# Designing a minibinder for an exposed strand of a Serratia pilus chaperone

A methionine sits midway along a strand of this target, between an isoleucine and a tyrosine that point the same way. The target is a pili assembly chaperone N-terminal domain-containing protein from Serratia, and the binder is a 70-residue miniprotein. Structures and binding changes all come from computational prediction, with nothing measured at the bench.

Target sequence: MNKLLFSFAMLAFSTHCFAAANMEIWPVTISFTGSAKNSVFWLKNVGSESVSLQVRVLNWQQADSKNLYAEQNEVYTVPAFTIIPPQKKIPIRIYGIKNQGDKEHDLKVIIDELPTPDVNQKSTQNNIKIRMQYILPLFVYGQELQPAILPGADGVPKEKHHLIWSVKKNTLWIENHDKTHVKITSIDFKCGKKACYHQDIPVSYVLPNAKMAFVLPHDHLIPAAASALEIHPSR

Starting binder: MKKLSVEQANKDASTKATLEYLSEKELLIKVIDQDIEYRFFLEGDFSFDDIDSITVEAGKYIFVIKEKEE

Predicted structure:
């Protein structure tokens, strides 16, 4: 492998606006509140070839500090299978939402690119193909949930979630004792009144009544004096 | 070795990501500031054992694939 050629390829691609087998998806987080009957999200094929897709919806739970997904047949999409030509967009409509009661129902929308037939084999001299899967959160808020714990217009609830946390070495445990999920994009600690730790993490969730572990970098330990946790949800 | 690159456009330039290998042919990518997760599946005769390096820059993904010597 020529590392110099790889470096030039990285720089060249950082200055180019092109996509390989890409989808634009919006919104990337799907939520149902109050009287919403159904929702739609959009898929746009920004690639140069048609893409065949399958859309599935799975139940999402957290146990033993793991995300668990299970088949379910109440929530579904129309279409569930589709082909999108280059530069075209389609709506995906979500049905079967049940939001009675005071619980949040958590799901994942799974969008699979289906294996392409002989067409891509003719276009690839190296016989390599990348197939994509896109995984979105879907949150269904029960109608009886208190408004103060629902996200507001700025995406932030009026009341902070009740979280219990503990730290051992580079592992942070967070328990969510409220009826809606928390979203975490960064972790901050205070030592007294002064900020003493900061770490960005990939977007992560602690579902209602769940306990999750976050293994943090070894080169940046949480100080022993840390006394208050602050998490930063979405914008 | 022959280099191949796969690039994915991102709405937000300068986005950081983490990579997790789920199997010889499956890579999970989480972009730091987006709710969506991506899984990449290698098809054909390649596996991640054939990949020399993976680089993420500004939300673009570059896979450098080893190729067998002839």
């Amino acid at each position: 492998m020529n590392k110099l050629l790889f470096s030039f390829a990285m720089l060249a691609f950082s200055t180019h606006c092109f996509a390989a087998a890409n989808m634009e998806i919006w919104p990337v987080t799907i939520s149902f509140t109050g009287s919403a009957k159904n929702s739609v999200f959009w898929l746009k094929n920004v690639g140069s070839e048609s893409v065949s897709l399958q859309v599935r919806v799975l139940n999402w739970q957290q146990a033993d500090s793991k995300n668990l997904y299970a088949e379910q047949n109440e929530v579904y999409t129309v279409p569930a299978f589709t082909i999108i030509p280059p530069q075209k967009k389609i709506p995906i409509r979500i049905y079967g939402i049940k939001n009675q009661g005071d619980k949040e129902h958590d799901l994942k929308v799974i969008i699979d690119e289906l294996p392409t037939p002989d067409v891509n084999q003719k276009s690839t001299q190296n016989n390599i193909k990348i197939r994509m899967q896109y995984i979105l959160p879907l949150f269904v808020y029960g109608q009886e949930l208190q408004p103060a714990i629902l996200p507001g217009a700025d995406g932030v609830p009026k009341e902070k979630h009740h979280l219990i946390w503990s730290v051992k070495k580079n592992t942070l445990w967070i328990e969510n004792h409220d009826k809606t999920h928390v979203k975490i994009t960064s972790i901050d600690f205070k030592c007294g009144k002064k900020a003493c730790y900061h770490q960005d993490i990939p977007v992560s969730y602690v579902l209602p009544n769940a306990k999750m572990a976050f293994v943090l970098p070894h080169d940046h330990l949480i100080p022993a004096a840390a006394s208050a946790l602050e998490i930063h949800p979405s914008r | 070795m022959k280099k191949l690159s796969v690039e994915q456009a991102n709405k937000d330039a300068s986005t950081k990501a983490t990579l997790e290998y789920l199997s010889e042919k499956e890579l999970l990518i989480k972009v730091i500031d987006q709710d969506i997760e991506y899984r990449f599946f290698l098809e054909g005769d390649f596996s991640f054992d054939d990949i020399d390096s993976i680089t993420v820059e500004a939300g673009k993904y570059i896979f450098v694939i080893k190729e067998k010597e002839e």

That methionine is the target's Met132. The binder's fourth strand runs antiparallel beside it, with Glu37, Arg39, Phe41 and Glu43 making backbone hydrogen bonds to target Ile135, Gln133, Arg131 and Lys129, respectively. Each candidate is compared with the parent, meaning the best design so far, and all mutations are in the binder.

## The first strand, the Asp35 loop and the paired strand

V6E changes a valine in the first strand that has no stable contact with the target. Predicted binding is about the same, so the parent stays. Glu6 makes no lasting contact either. The pose shifts and binder Asp35 loses its hydrogen bond to target Tyr205, apparently at little cost.

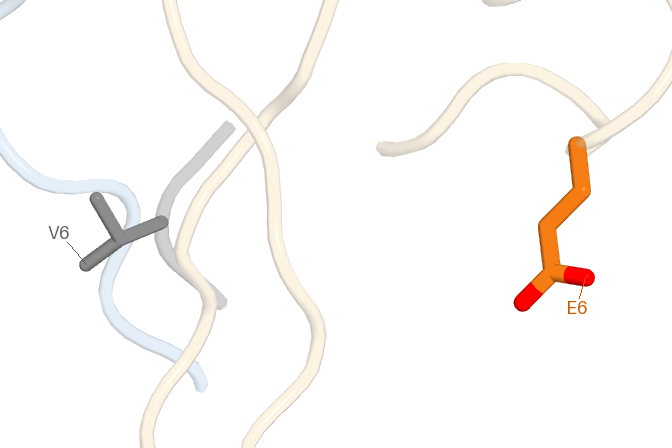
V6E, with the old binder overlaid on the new pose and no target residue near enough to draw; close-ups show the old side chain in gray, the new one in orange and target residues in blue. In every panel, a dashed line is a polar contact in that particular model; the description keeps to bonds found in a majority of the models.

V6M/D35N combines another change at that valine with one in the loop before the paired strand. Asp35 rests on target Val28, Thr29 and Pro137, hydrogen bonds to Thr29 and Tyr205, and forms a salt bridge with Lys183. The pair is predicted to weaken binding, and no reliable pose emerges. Asparagine lacks the charge for that bridge, making it the likelier cause, though Met6 is not tested alone.

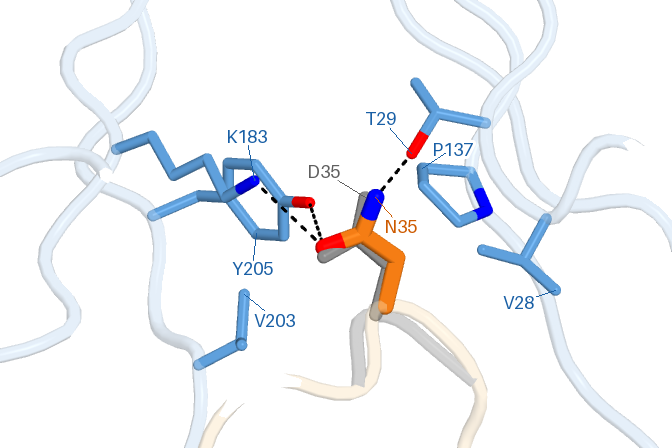
D35N with target Val28, Thr29, Pro137, Lys183 and Tyr205.

Y38E/F41K replaces two aromatics in the paired strand. Tyr38 lies against target Met132 and Tyr134, while Phe41 covers Arg131 and Gln133. This candidate is predicted to bind far worse, and it cannot be placed on the target with confidence. A carboxylate would suit the methionine and tyrosine surface poorly, and lysine might repel Arg131, but the two effects cannot be separated here.

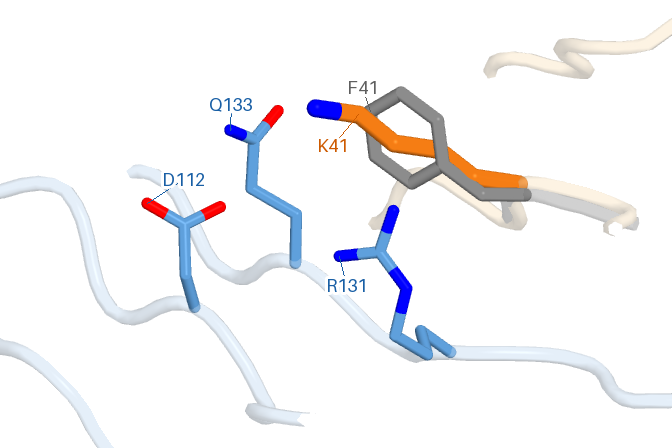
F41K with target Asp112, Arg131 and Gln133.

D35W/F41R alters both the aspartate that bridges to target Lys183 and the phenylalanine over Arg131 and Gln133. Together they are predicted to diminish binding. Trp35 still touches Val28 and Pro137, but the salt bridge and hydrogen bonds are gone. Arg41 keeps the backbone bond and trades the ring's packing for a salt bridge with target Asp112. Plausibly, that new charge pair cannot repay the polar network lost at position 35.

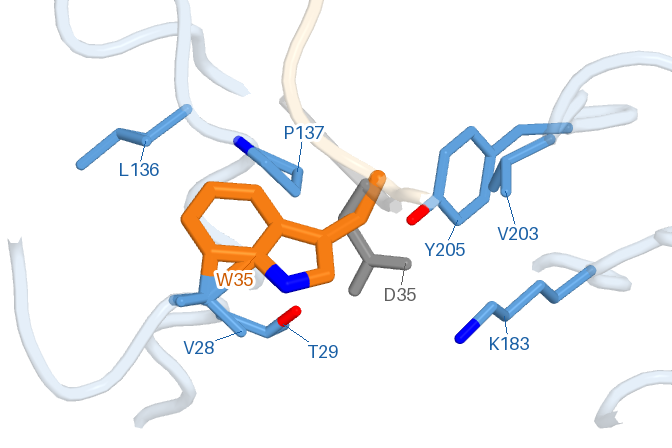
D35W with target Val28, Thr29, Pro137, Lys183 and Tyr205.

## The hairpin, the N-terminus and the Met132 surface

Q34I changes a loop glutamine that only grazes target Val203. It is predicted to leave binding essentially unchanged and is not kept. Ile34 also just brushes Val203, so its hydrophobic surface probably goes unused. The pose shifts, adding contacts with target Phe18 and Ala20 that bring no evident benefit.

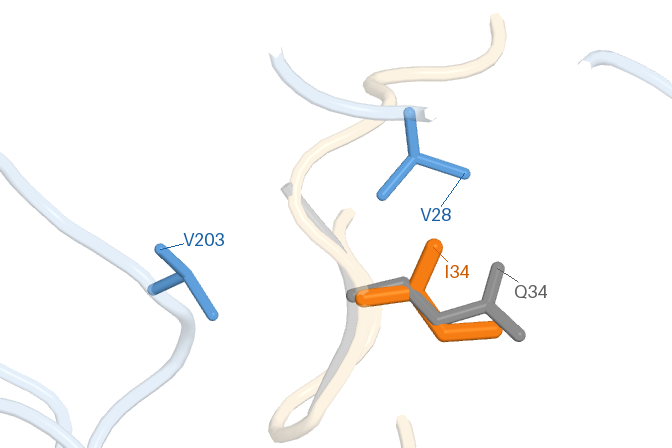
Q34I with target Val28 and Val203.

In I32S/E37G, the outgoing isoleucine sits against target Ile201 and Pro202 and makes a backbone hydrogen bond to Val203. The outgoing glutamate pairs with Ile135 and lies against it. The candidate is predicted to bind worse, with no trustworthy pose. Serine gives up hydrophobic surface and glycine tends to loosen a strand, so either could be responsible.

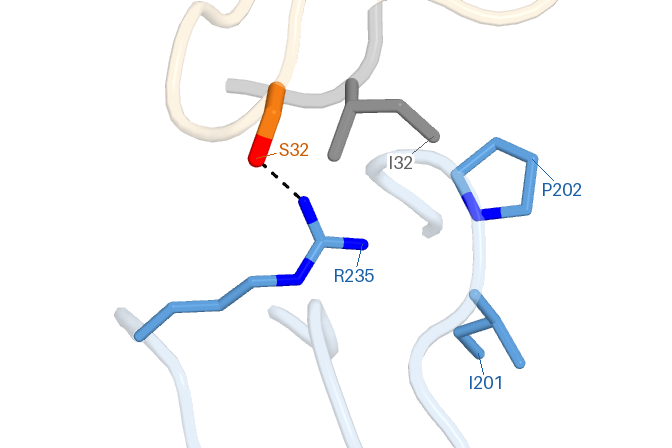
I32S with target Ile201, Pro202 and Arg235.

K3H replaces a lysine near the binder's N-terminus that has no persistent target contact. Predicted binding holds level, and the parent is retained. His3 likewise stays off the target, which probably explains the indifference.

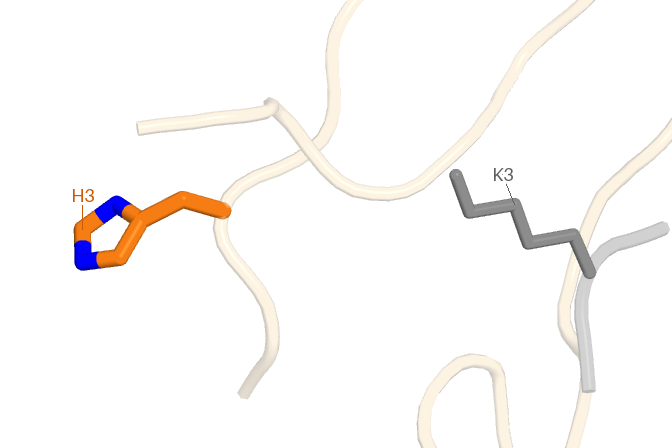
K3H, with the old binder overlaid on the new pose and no target residue close enough to show.

F40D acts on the phenylalanine that lies across target Ile130 and Met132. This single mutation is predicted to weaken binding sharply, and no confident pose remains. The likely reason is that aspartate removes a broad nonpolar contact and puts a charge against side chains that cannot compensate for its lost water. Aspartate is also a poor strand former.

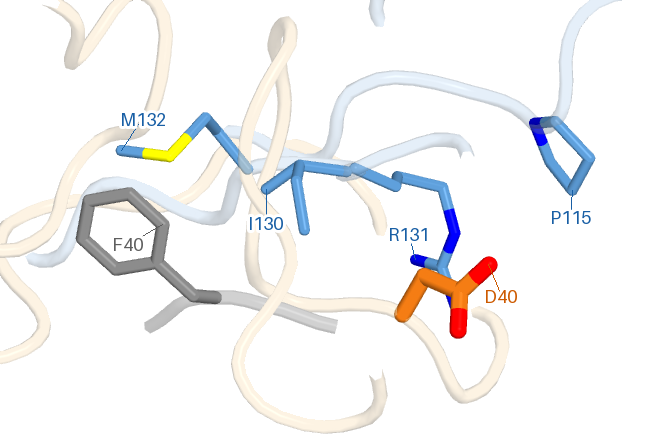
F40D overlaid on the parent's pose, with target Pro115, Ile130, Arg131 and Met132.

## The rim and the Arg131 face

D33E/D52E lengthens two acidic side chains. Asp33 lightly touches target Val203 and Arg235, and Asp52 has no regular contact. The result is predicted to bind worse. Yet Glu33 packs against Arg235 and forms a salt bridge with it, while Glu52 stays free and the shifted pose adds contacts with target Phe18 and Ala20. These contacts do not explain the decline, and they show that a new salt bridge is no guarantee of improvement.

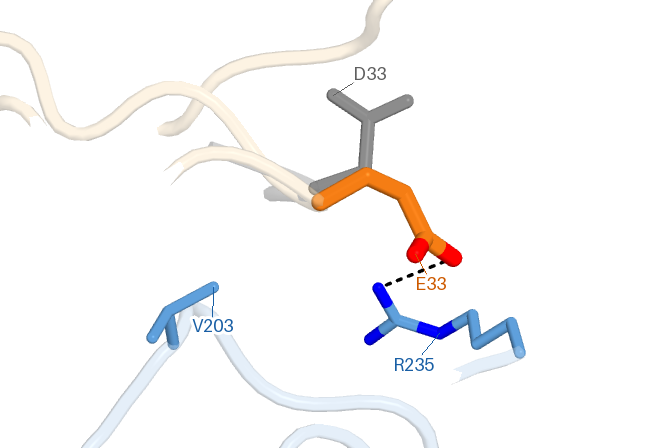
D33E with target Val203 and Arg235.

S14V/K60R changes two loop residues, neither in steady contact with the target. The pair is predicted to boost binding and becomes the new parent. Val14 remains away from the target, and Arg60 only skims Glu24. So little contact hardly accounts for the gain. An effect on the binder's own shape is possible, and neither mutation can be credited individually.

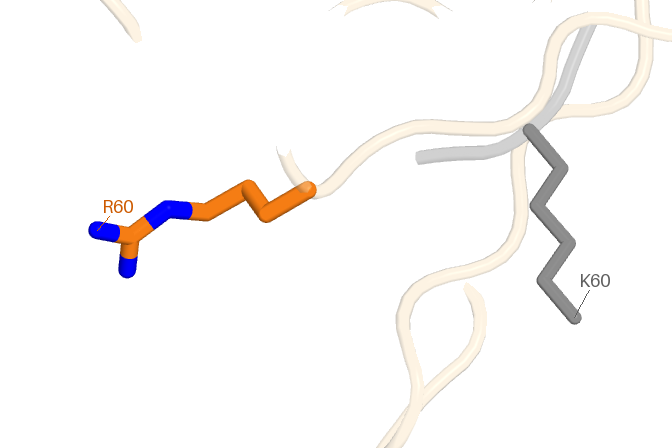
K60R, with the old binder overlaid on the new pose and no target residue within drawing range.

F41S removes the ring over target Arg131 and Gln133. The candidate is predicted to bind about as well as the parent, which stays. Ser41 loses the packing but holds the backbone bond to Arg131, while binder Leu42 gains contact with target Ile130 and binder Thr55 a backbone bond to Phe18. The ring thus seems dispensable. That casts more suspicion on Y38E and D35W in the earlier pairs, although serine cannot tell us what a positive charge does here.

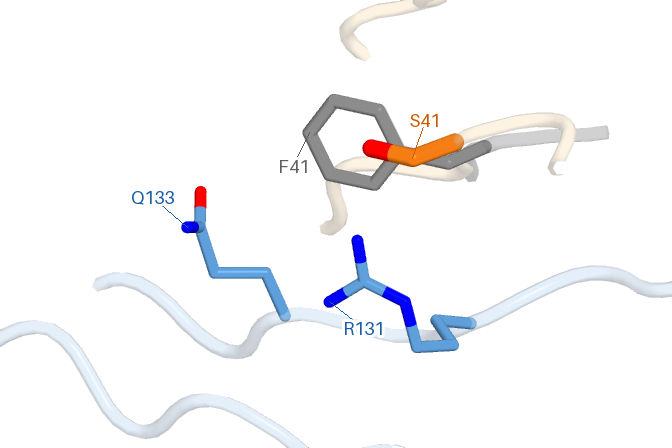
F41S with target Arg131 and Gln133.

I32L/D33N makes two conservative swaps. In the current parent, Ile32 contacts target Asp200, Ile201 and Pro202, and Asp33 has a salt bridge with Arg235. These are predicted to diminish binding. Leu32 keeps Asp200 and Ile201 but misses Pro202, and Asn33 loses the bridge, barely reaching Val203 and Arg235. Altered branching or lost charge could each contribute, and a new contact between binder Ile36 and target Ile25 does not appear to compensate.

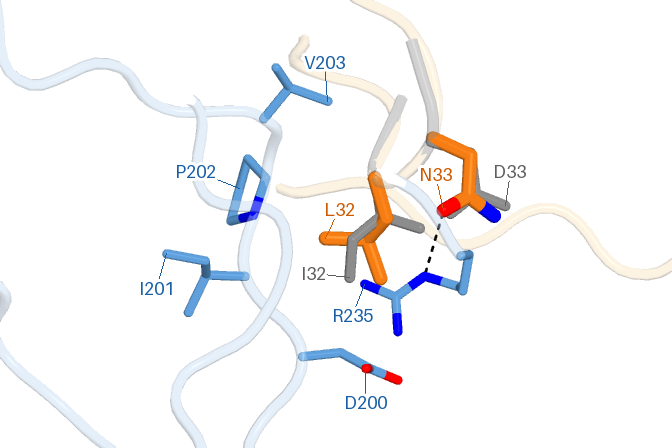
I32L/D33N with target Asp200, Ile201, Pro202, Val203 and Arg235.

## The hydrophobic face and its neighbors

Y38F/A58Y takes the hydroxyl off the tyrosine that rests on target Met132 and Tyr134. It also enlarges an alanine in the fifth strand that lightly touches Asn22, Met23 and Met132. Binding is predicted to weaken. Phe38 keeps the same partners, and Tyr58 now lies against Met23, Ile25 and Tyr134. Elsewhere, binder Arg39 gains target Ile135 and binder Ile32 loses Asp200. The extra packing does not explain a loss; perhaps the bulk at 58 fits awkwardly, or the missing hydroxyl matters.

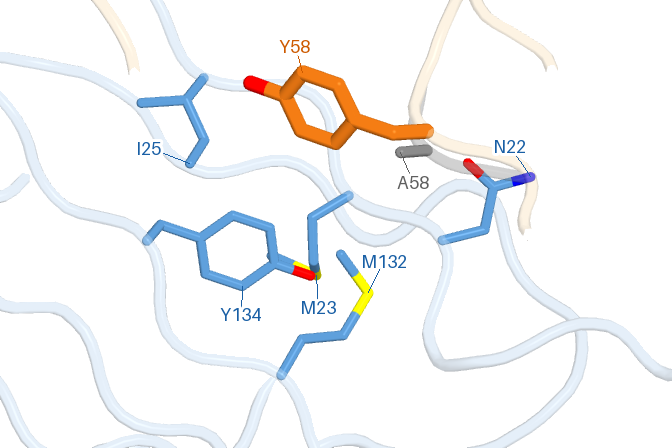
A58Y with target Asn22, Met23, Ile25, Met132 and Tyr134.

F40K/E43D changes the phenylalanine on target Ile130 and Met132 along with Glu43, which pairs with Lys129, packs against Lys129 and Arg131, and forms a salt bridge with the latter. This candidate is predicted to bind much worse and has no dependable pose. As with F40D, a charge at position 40 probably clashes with the nonpolar surface, though the shorter Asp43 may add to the damage.

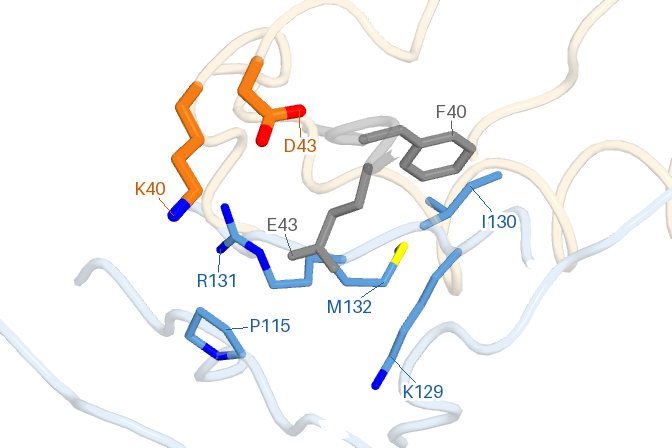
F40K/E43D overlaid on the parent's pose, with target Lys129, Ile130, Arg131 and Met132.

F40Q/D50Y puts a neutral amide in place of the ring on target Ile130 and Met132, and changes a loop aspartate with no stable contact. The combination is predicted to diminish binding. Gln40 retains Met132 but loses Ile130, and Tyr50 finds no partner. The pose shifts, gaining contacts with target Ile25 and Ile135 while loosening around Asp200 and Pro202. Tyr50's share is unknown, but the pattern suggests that position 40 needs hydrophobic coverage, with an uncharged substitute less disruptive than a charged one.

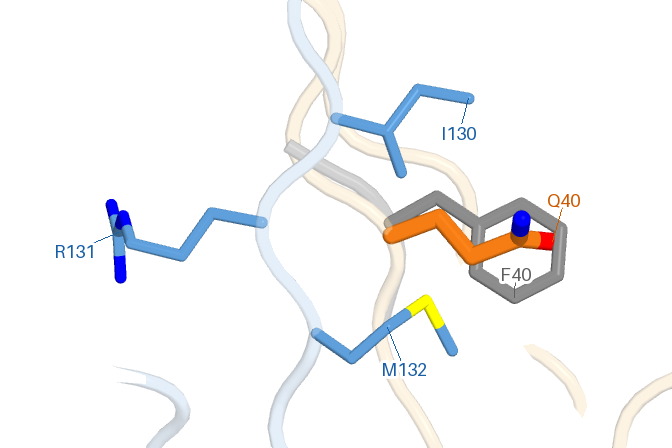
F40Q with target Ile130, Arg131 and Met132.

## The end of the paired strand and the strand beside it

G44A adds a methyl group at the end of the fourth strand, where the glycine has no sustained target contact. It is predicted to strengthen binding greatly, and this candidate becomes the parent. Ala44 itself only grazes target Asn127 and Ile128, but the pose shifts. Binder Ile32 gains Val203, Ile36 gains Ile25, and Arg39 gains Ile135, while Thr18 and Lys30 leave Pro202 and Ile32 leaves Asp200.

Much of that rearrangement also appears with F40Q/D50Y, so it cannot be the whole explanation. Alanine restricts the backbone more than glycine does, and it may steady the strand's end in a shape suited to pairing.

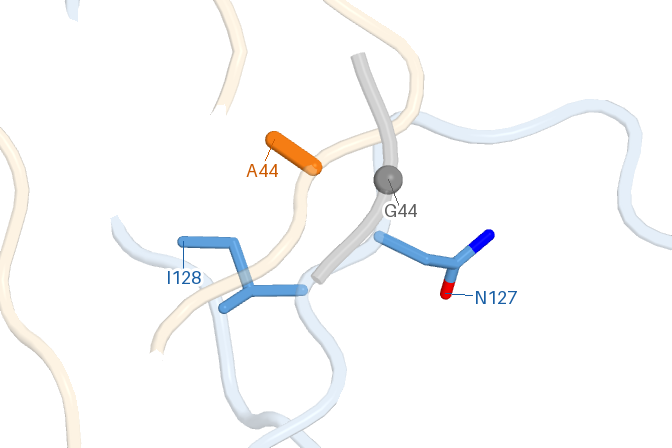
G44A with target Asn127 and Ile128.

E43K reverses the charge of a residue that, in this parent, makes only its backbone hydrogen bond to target Lys129. No real change in binding is predicted, and the mutation is dropped. Lys43 keeps that bond, and binder Ile36 picks up target Leu136. With the earlier salt bridge to Arg131 already absent, the side chain's charge seems to matter little.

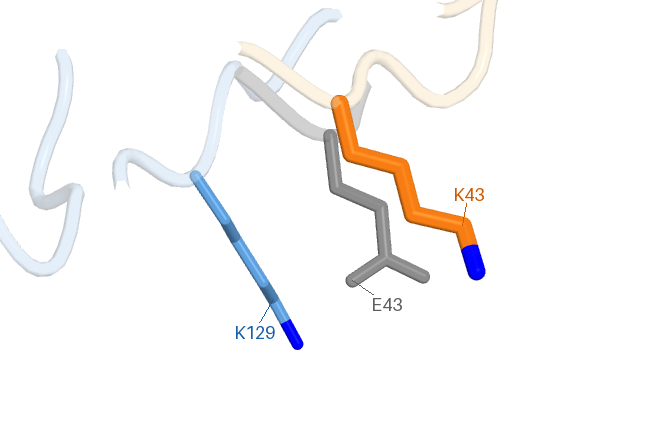
E43K with target Lys129.

A58H replaces the small fifth-strand residue that now just brushes target Asn22 and Ile130. The candidate is predicted to bind far worse. His58 makes no steady contact, and the pose moves: binder Ile32 loses Val203, Arg39 loses Ile135, and Leu42 loses Ile128. New contacts from Lys30 to target Pro202 and from Ile36 to Tyr134 and Leu136 do not rescue it. Taken with the Tyr58 candidate, this suggests that a ring here disturbs how the binder seats.

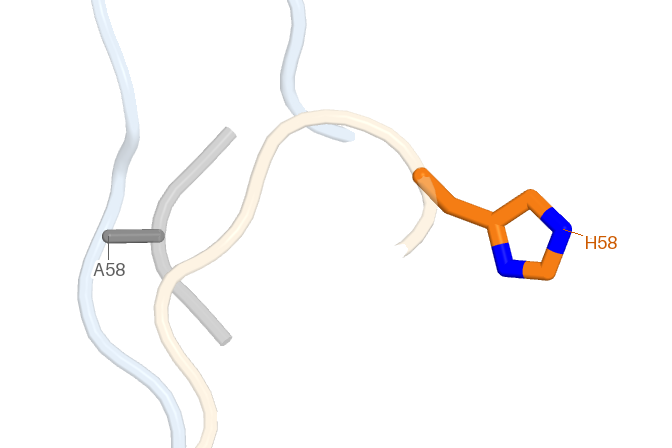
A58H, with the old binder overlaid on the new pose and no target residue near enough to include.

## What the target asks of a binder

The best design carries S14V/G44A/K60R. It has a confidently modelled interface and is predicted to bind far better than the starting binder.

Best design: MKKLSVEQANKDAVTKATLEYLSEKELLIKVIDQDIEYRFFLEADFSFDDIDSITVEAGRYIFVIKEKEE

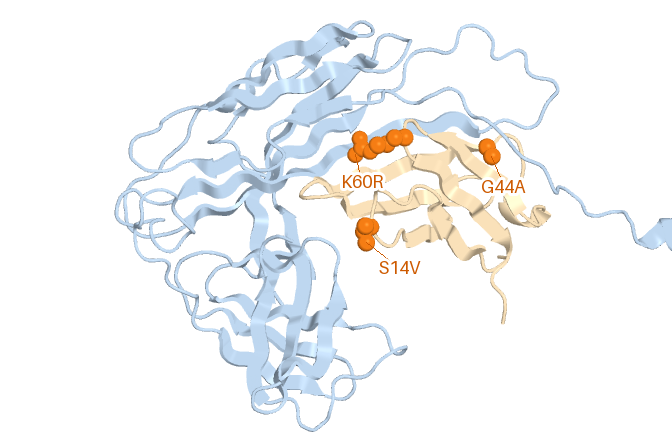
The whole final complex, with the target in pale blue, the binder in pale orange and side chains that differ from the start as orange spheres.

The predictions favor a binder strand paired along target Lys129 to Ile135 through positions 37, 39, 41 and 43. The side chains at 41 and 43 have some freedom, since serine and lysine, respectively, are tolerated. The opposite face favors hydrophobic residues: Ile36 on target Ile25 and Val28, Tyr38 on Met132 and Tyr134, and Leu42, Phe46 and Phe48 around Ile128. The clearest case is Phe40 on Ile130 and Met132. These assignments otherwise rest mostly on modelled contacts.

At one end, the predictions favor Asp35, facing target Lys183, Thr29 and Tyr205, and Ile32 against Pro202 and Val203, though both are changed only in paired mutations. At the other end they favor alanine over glycine at 44, next to Asp45, which hydrogen bonds to target Asn127. Val14 and Arg60 are favored as a pair, for unclear reasons.

On this evidence, avoid charged or polar residues at 40, rings at 58, and changes that strip the carboxylate from 35. Treat added rim contacts with caution too, because several candidates gain them without any predicted improvement in binding.